# Side-chain replacements in a nanobody against a GYD domain protein

The target was a GYD domain-containing protein from Burkholderiaceae.

Target sequence: MPEFILMTRLSPEALRSPVNAEAHEERALERIARACPGVEWKHSYAMLGQYDFLDIFSAPDLQTAMRVSALMRTLGRAHSEVWPAIPRKDFHTIIAAMS

Starting nanobody, numbered sequentially along the chain: EVQLVESGGGLVQPGGSLRLSCAASGFDFSYYFMHWVRQAPGKGLEWIGRILTGGDTDYAPSLKSLVTISRDNSKNTLYLQMNSLRAEDTATYYCVRTPPIGIFGFVEHWGQGTTVTVSS

A model of the two together, with the target as the first chain:
């Protein structure tokens, strides 16, 4: 299945005052779980730099990955991006086939 | 209601083996990362390992050769297999659910624990 990278960054406001964040976030996660069947969350990292978290998931198709992205953006207290990705070894196979 | 219920604890001799279970209910078990954590009497919490939704595992380095974490998503059950048990493995063992998405990582749910005593 294709893989995607979810990058998230909490706003400075959310970091200082996480009021009602737990209940809202749990509802958002439940919505994602119900609405995005076939998604498998593979890895999760906390990061240094411009983004706070990097999460790797697989999805059956692009439409499902876009649904994850849309639902994450309803959170309202964070910036998020979703990038398609492939393992480095698969990239090498693509390059080898070009010659 | 999210519920995590550990079972399978008890008294075991040094060198023995034990399998703990954690029955999960009230949520989509297959969508969450699961952990085992233990607390020896009078000590702090010690993370044992985790299992991701696809079955990949990570373990504390000191326990890697002694424990195995598995899950059966069809039965909503998490397992911990422990081998070559030592007195220092005496602890209360907890099942912990964490979100698979880092921004939600503050929402942890814990079971009540099951007690393992390793004594001759």
């Amino acid at each position: 299945m294709p893989e995607f990278i979810l990058m998230t960054r909490l706003s400075p406001e959310a970091l200082r005052s996480p009021v009602n964040a737990e209940a809202h976030e749990e509802r958002a996660l439940e919505r994602i779980a119900r609405a995005c069947p076939g998604v498998e969350w593979k890895h999760s990292y906390a990061m240094l730099g411009q983004y706070d978290f990097l999460d790797i998931f697989s999805a059956p198709d692009l439409q499902t990955a876009m649904r994850v992205s849309a639902l994450m953006r309803t959170l309202g207290r964070a910036h998020s991006e979703v990038w398609p990705a492939i393992p480095r070894k698969d990239f090498h196979t693509i390059i080898a086939a070009m010659s | 209601e999210v519920q995590l219920v550990e079972s399978g604890g008890g008294l075991v001799q040094p060198g023995g083996s034990l399998r703990l279970s954690c029955a999960a209910s009230g949520f989509d078990f297959s969508y969450y990362f699961m952990h085992w954590v233990r607390q020896a009497p009078g000590k702090g919490l010690e993370w044992i390992g985790r299992i991701l939704t696809g079955g990949d595992t990570d373990y504390a380095p000191s326990l890697k050769s002694l424990v195995t974490i598995s899950r059966d998503n069809s039965k909503n059950t998490l397992y911990l297999q422990m081998n070559s048990l030592r007195a220092e493995d005496t602890a209360t063992y907890y099942c912990v659910r964490t979100p698979p998405i880092g921004i939600f990582g503050f929402v942890e749910h814990w079971g009540q624990g099951t007690t393992v005593t390793v004594s001759s």

All structures and binding outcomes described here were computed by a model, and none was measured.

## CDR3 and the target's hydrophobic surface

The first round, Pro100Met + Phe104His, brought a large predicted loss against the starting nanobody, the initial baseline. In the binder's CDR3 loop, Pro100 had rested on target Leu29 and Trp41, and Phe104 on a mostly nonpolar patch including Ala28, Ile32, Met72 and Leu75. The variant could not be placed reliably, but polar histidine plausibly suited that patch poorly, and removing proline may have loosened the loop.

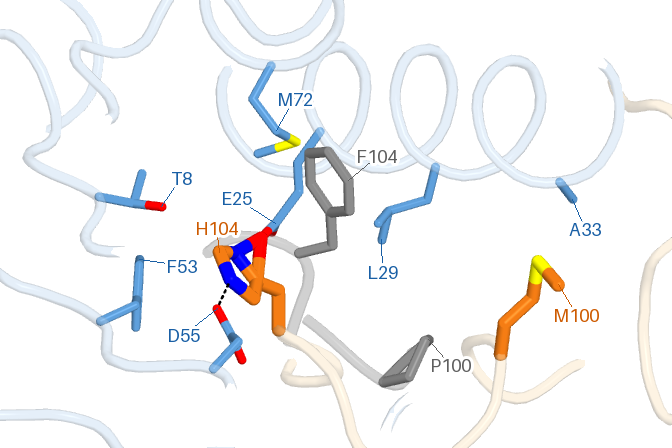
Pro100Met + Phe104His, with old side chains in gray, new ones in orange, and target residues including Leu29 and Met72 in blue. Dashes in these pictures mark polar contacts in a single prediction; the text goes by what most predictions agree on, which may be fewer bonds.

Gly102Arg + Val107Tyr made binding far less likely, by the model. The Gly102 backbone had hydrogen-bonded to target Ser44 and Asp55, while Val107 lay against target Glu22 and Glu26. Two bulkier side chains may have crowded these sites, although no dependable structure emerged to show it.

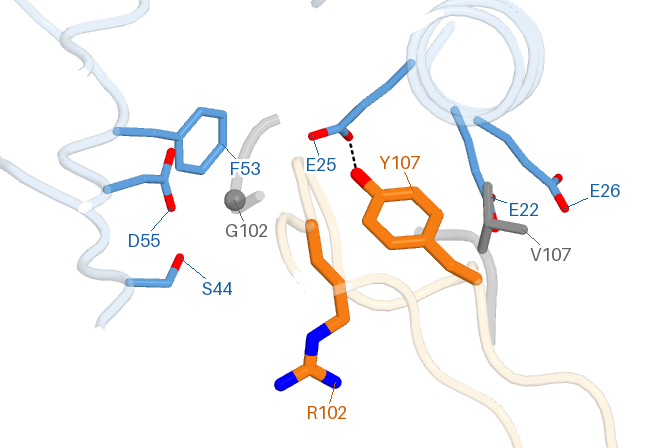
Gly102Arg + Val107Tyr with target Glu22, Glu26, Ser44 and Asp55.

With Pro99Thr + Phe104Val, predicted binding was reduced. Both original residues had touched target Leu29. The variant's placement was uncertain, but valine probably could not span the patch covered by the phenyl ring.

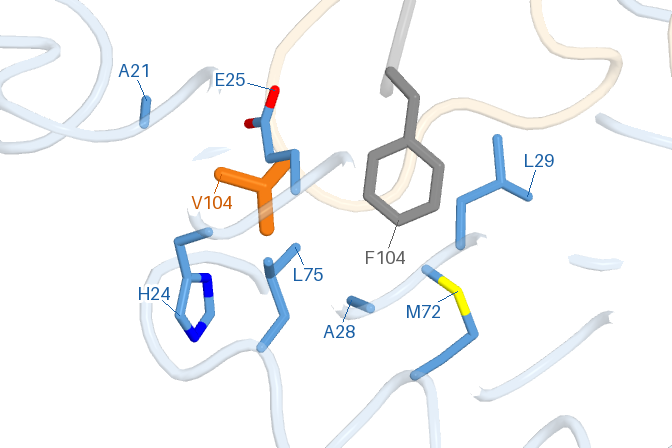
Phe104Val, overlaid on the baseline pose, with target Ala28, Leu29, Met72 and Leu75.

Gly102Met + Phe104Lys had a strongly negative predicted effect. The model again found no convincing arrangement. Lysine would have brought a charge to the target's nonpolar patch, and methionine added bulk where the loop approached target Ser44 and Asp55; either could have been costly.

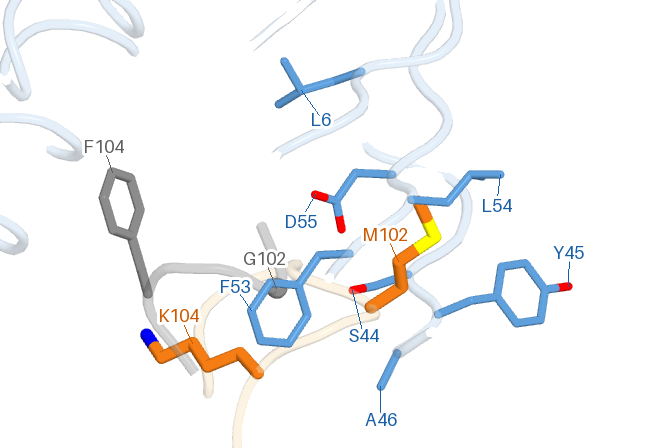
Gly102Met + Phe104Lys, overlaid on the baseline pose, with target Ser44, Phe53 and Asp55.

## CDR1 and CDR3 across helix and strands

Asp28Thr + Ile103Ala improved predicted binding and became the baseline. In CDR1, Asp28 had made no lasting contact, whereas Thr28 hydrogen-bonded to target Glu26 through both backbone and side chain. A neutral hydroxyl should suit this acidic helix better than a carboxylate.

Ala103 kept isoleucine's contact with target Thr8 but gave up Leu10, Phe53 and Ala78. The nanobody also shifted: its Tyr32 gained a hydrogen bond to target Glu25, while its Tyr31 and Thr53 lost contacts with target Trp41. Neither replacement could be credited alone.

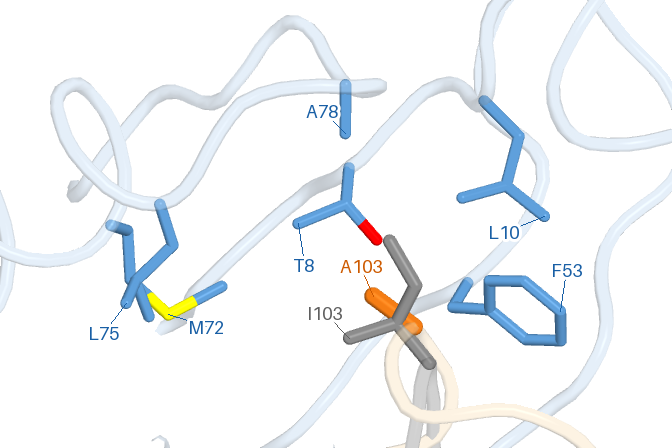
Ile103Ala with target Thr8, Leu10, Phe53 and Ala78.

After Ile101Lys + Phe104Trp, predicted binding was much weaker. Ile101 had lain against target Leu29 and Trp41, unpromising neighbours for a charge, and tryptophan may have been too large for the Phe104 site. No reliable structure was available to check either explanation.

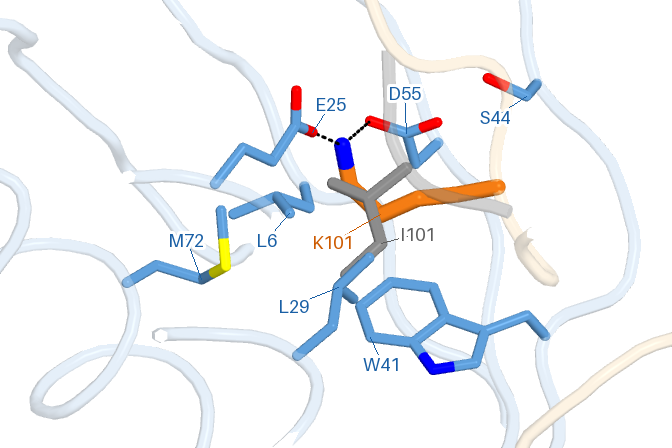
Ile101Lys with target Leu29, Trp41 and Asp55.

Tyr31Phe + Gly102Asn left predicted binding about unchanged, and the baseline stood. Phe31 touched target Leu29, Glu30 and Ala33 just as tyrosine had, suggesting that the hydroxyl was dispensable. Asn102 retained the backbone bond to target Asp55 and added a hydrogen bond to Ser44 and contact with Phe53, so this position could accommodate more than glycine.

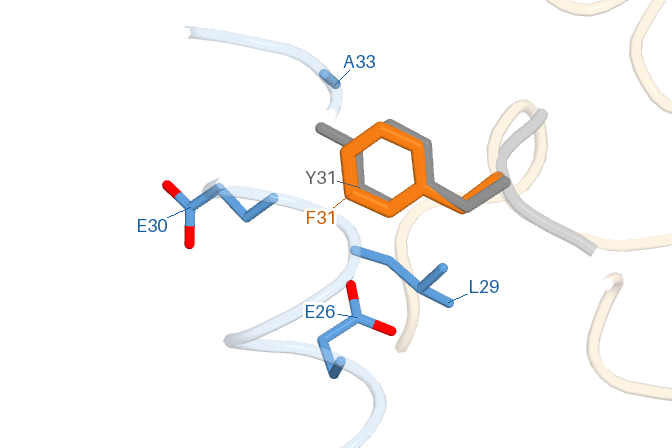
Tyr31Phe with target Leu29, Glu30 and Ala33.

Gly102Lys + Phe106Trp produced a predicted loss. Lys102 kept the backbone bond to target Asp55, added one to Ser44 and lay along Tyr45 and Phe53. Phe106 had only grazed target Phe53, and Trp106 found no steady partner. These contacts did not explain the loss.

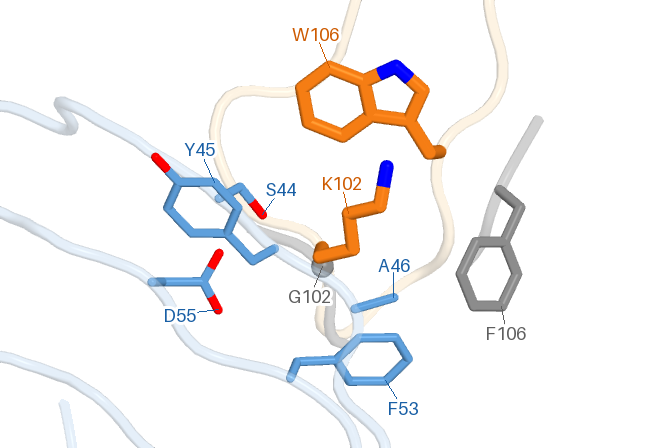
Gly102Lys + Phe106Trp with target Ser44, Tyr45, Phe53 and Asp55.

Phe33Tyr + Phe106Ser produced a predicted gain, and both replacements were carried forward. Tyr33 kept the contact with target Trp41 and extended to Lys42. In place of a scarcely engaged ring, Ser106 touched target Ala21 and hydrogen-bonded to Glu25, a plausible match of a small donor to an acidic surface. Meanwhile, the binder's CDR2 gained contacts with target Glu40 but lost a hydrogen bond to His43 and a salt bridge to Lys42, so the source of the gain remained uncertain.

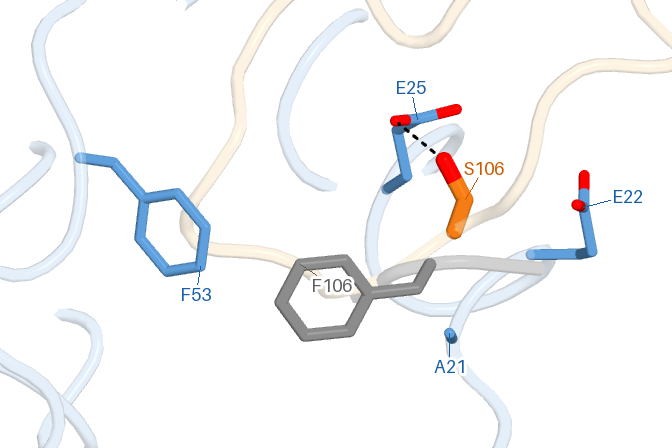
Phe106Ser with target Ala21, Glu25 and Phe53.

## CDR2, the CDR3 tip and the target's strands

The predicted effect of Thr53Asn + Ala103Val was roughly neutral, and neither was kept. Thr53 had hydrogen-bonded to target Glu40, which Asn53 merely brushed, and binder Asp56 now sat near that like charge. Val103 reached beyond target Thr8 to Leu10 and Phe53, so added packing may have offset poorer polar contacts.

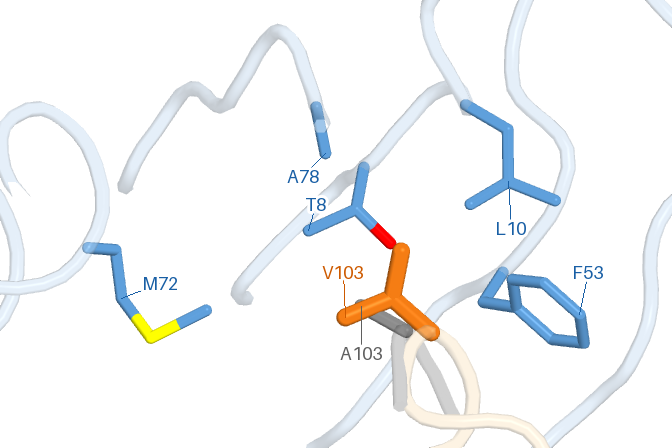
Ala103Val with target Thr8, Leu10 and Phe53.

The Leu52Arg + Ala103Gly variant was far less likely to bind, by the model. Arg52 turned leucine's packing against target Glu40 into a salt bridge, and Gly103 exchanged contact with target Thr8 for a backbone bond to Asp55. However, binder Arg50 and Thr53 lost hydrogen bonds to the target strand, and binder Tyr33 traded packing on Trp41 for a bond to its backbone. Arginine may have disturbed its neighbours, or glycine may have made CDR3 too flexible.

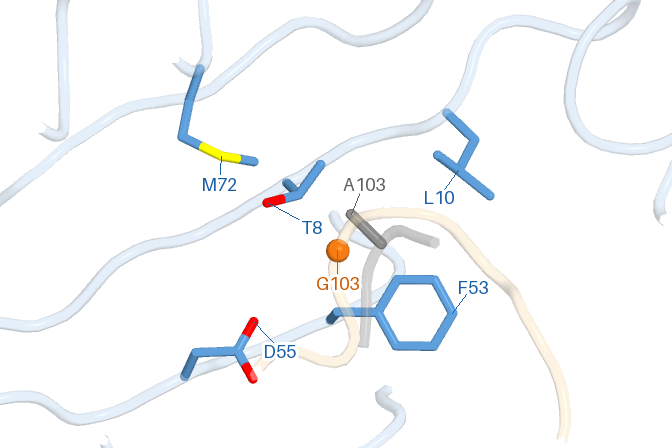
Ala103Gly with target Thr8, Phe53 and Asp55.

With Tyr33Phe + Leu52Asp, predicted binding was stronger, and this variant became the baseline. Whereas Leu52 had touched target Glu40, Asp52 formed a salt bridge with target Lys42. The restored Phe33 contacted target His43 as well as Trp41 and Lys42. Binder Arg50 and Tyr32 gained hydrogen bonds to target His43 and Glu26, respectively, although CDR2 lost its bonds to Glu40. Pairing with Lys42 thus appeared more useful than pairing with Glu40, though neither charge at position 52 was tested alone.

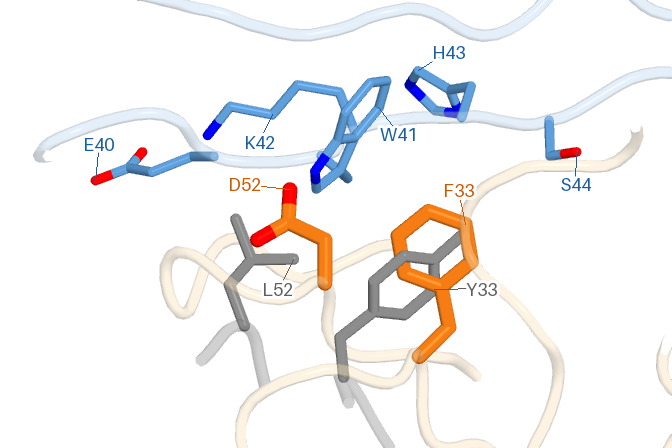
Tyr33Phe + Leu52Asp with target Glu40, Trp41, Lys42 and His43.

## CDR3 along the target's helices

Ile101Leu + Phe104Val reduced predicted binding. Leu101 stayed on target Trp41 but exchanged Leu29 for Asp55 and Met72. Val104 touched target Glu25, Ala28 and Leu29, losing the ring's reach to His24, Ile32, Met72 and Leu75. Binder Tyr32 and Ser106 also lost their hydrogen bonds to target Glu25. An underfilled nonpolar patch would fit both rounds containing Val104.

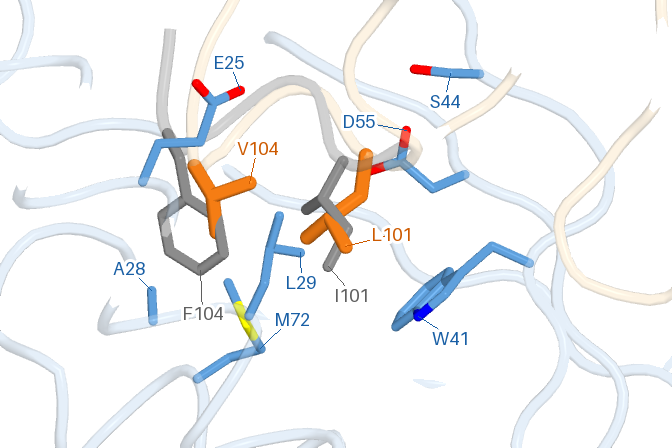
Ile101Leu + Phe104Val with target Ala28, Leu29, Trp41 and Met72.

Arg97Lys + His109Ile made little difference to predicted binding and was not adopted. Arg97 had formed a salt bridge with target Glu22 and His109 a hydrogen bond, while their replacements hardly reached the target. Those links apparently contributed little, perhaps because water competed for them.

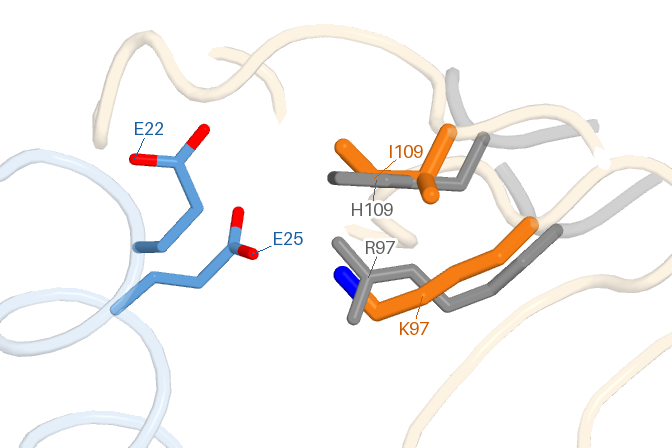
Arg97Lys + His109Ile with target Glu22 and Glu25.

For Phe104Met + Val107Tyr, the predicted effect was negative. Met104 preserved much of the ring's packing but missed target His24 and Ile32. Tyr107 touched target Asn20, whereas valine had skimmed Glu22, and binder Thr53 lost its backbone pairing with target Trp41. Although nonpolar, flexible methionine may have filled the site less well than a flat ring.

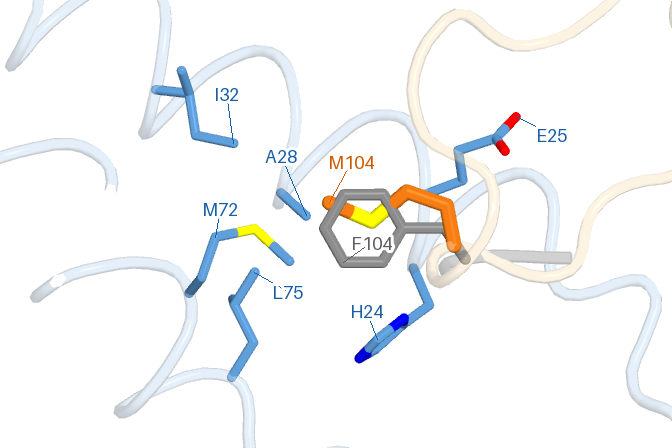
Phe104Met with target His24, Ile32, Met72 and Leu75.

Pro99Ser + Ile101Met left predicted binding essentially level, so the baseline remained. Ser99 hydrogen-bonded to target Glu25, which proline had scarcely touched. Met101 kept isoleucine's contacts with target Leu29 and Trp41 and added Ile32 and Met72. Greater loop flexibility, or the loss of backbone pairing between binder Thr53 and target Trp41, may have cancelled these additions.

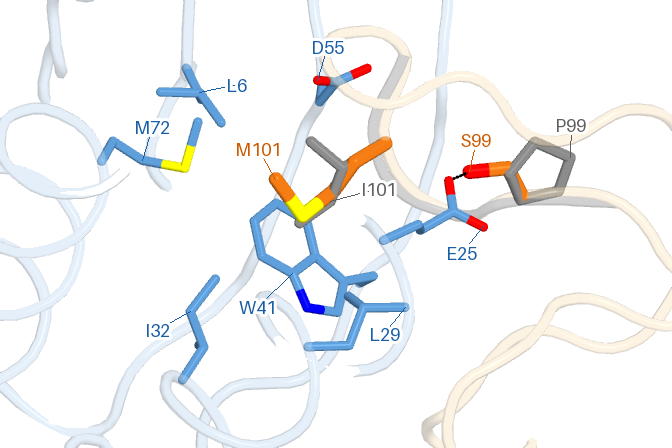
Pro99Ser + Ile101Met with target Glu25, Leu29, Ile32, Trp41 and Met72.

## The whole interface

The best design, from the twelfth round, carried Asp28Thr + Leu52Asp + Ile103Ala + Phe106Ser. Its interface was modelled with confidence, and its predicted binding was far stronger than that of the starting nanobody.

Final sequence: EVQLVESGGGLVQPGGSLRLSCAASGFTFSYYFMHWVRQAPGKGLEWIGRIDTGGDTDYAPSLKSLVTISRDNSKNTLYLQMNSLRAEDTATYYCVRTPPIGAFGSVEHWGQGTTVTVSS

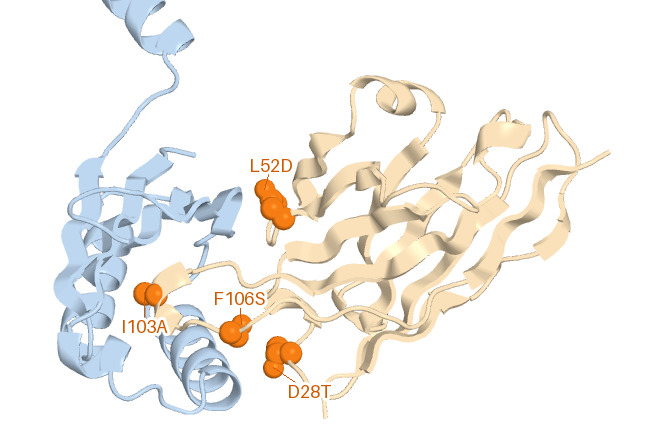
The final complex, with the target in pale blue, the binder in pale orange, and side chains that differ from the start as orange spheres.

The predictions favored a nonpolar centre in CDR3, with Phe104 against target Ala28, Ile32, Met72 and Leu75, and Pro100 and Ile101 against target Leu29 and Trp41. Every variant lacking Phe104 fared worse, although each carried a second replacement. Methionine was tolerated at binder position 101, asparagine at 102 and valine at 103.

Around that centre, the model preferred neutral hydrogen-bond donors (Thr28, Tyr32 and Ser106) facing target Glu25 and Glu26, and an acidic Asp52 facing target Lys42. Aromatic rings at binder positions 31 and 33 covered the helix and strand. Subject to the same caution about paired replacements, the predictions argued against positive charges at binder positions 52, 101, 102 and 104, glycine at 103, and large aromatic side chains at 106 and 107.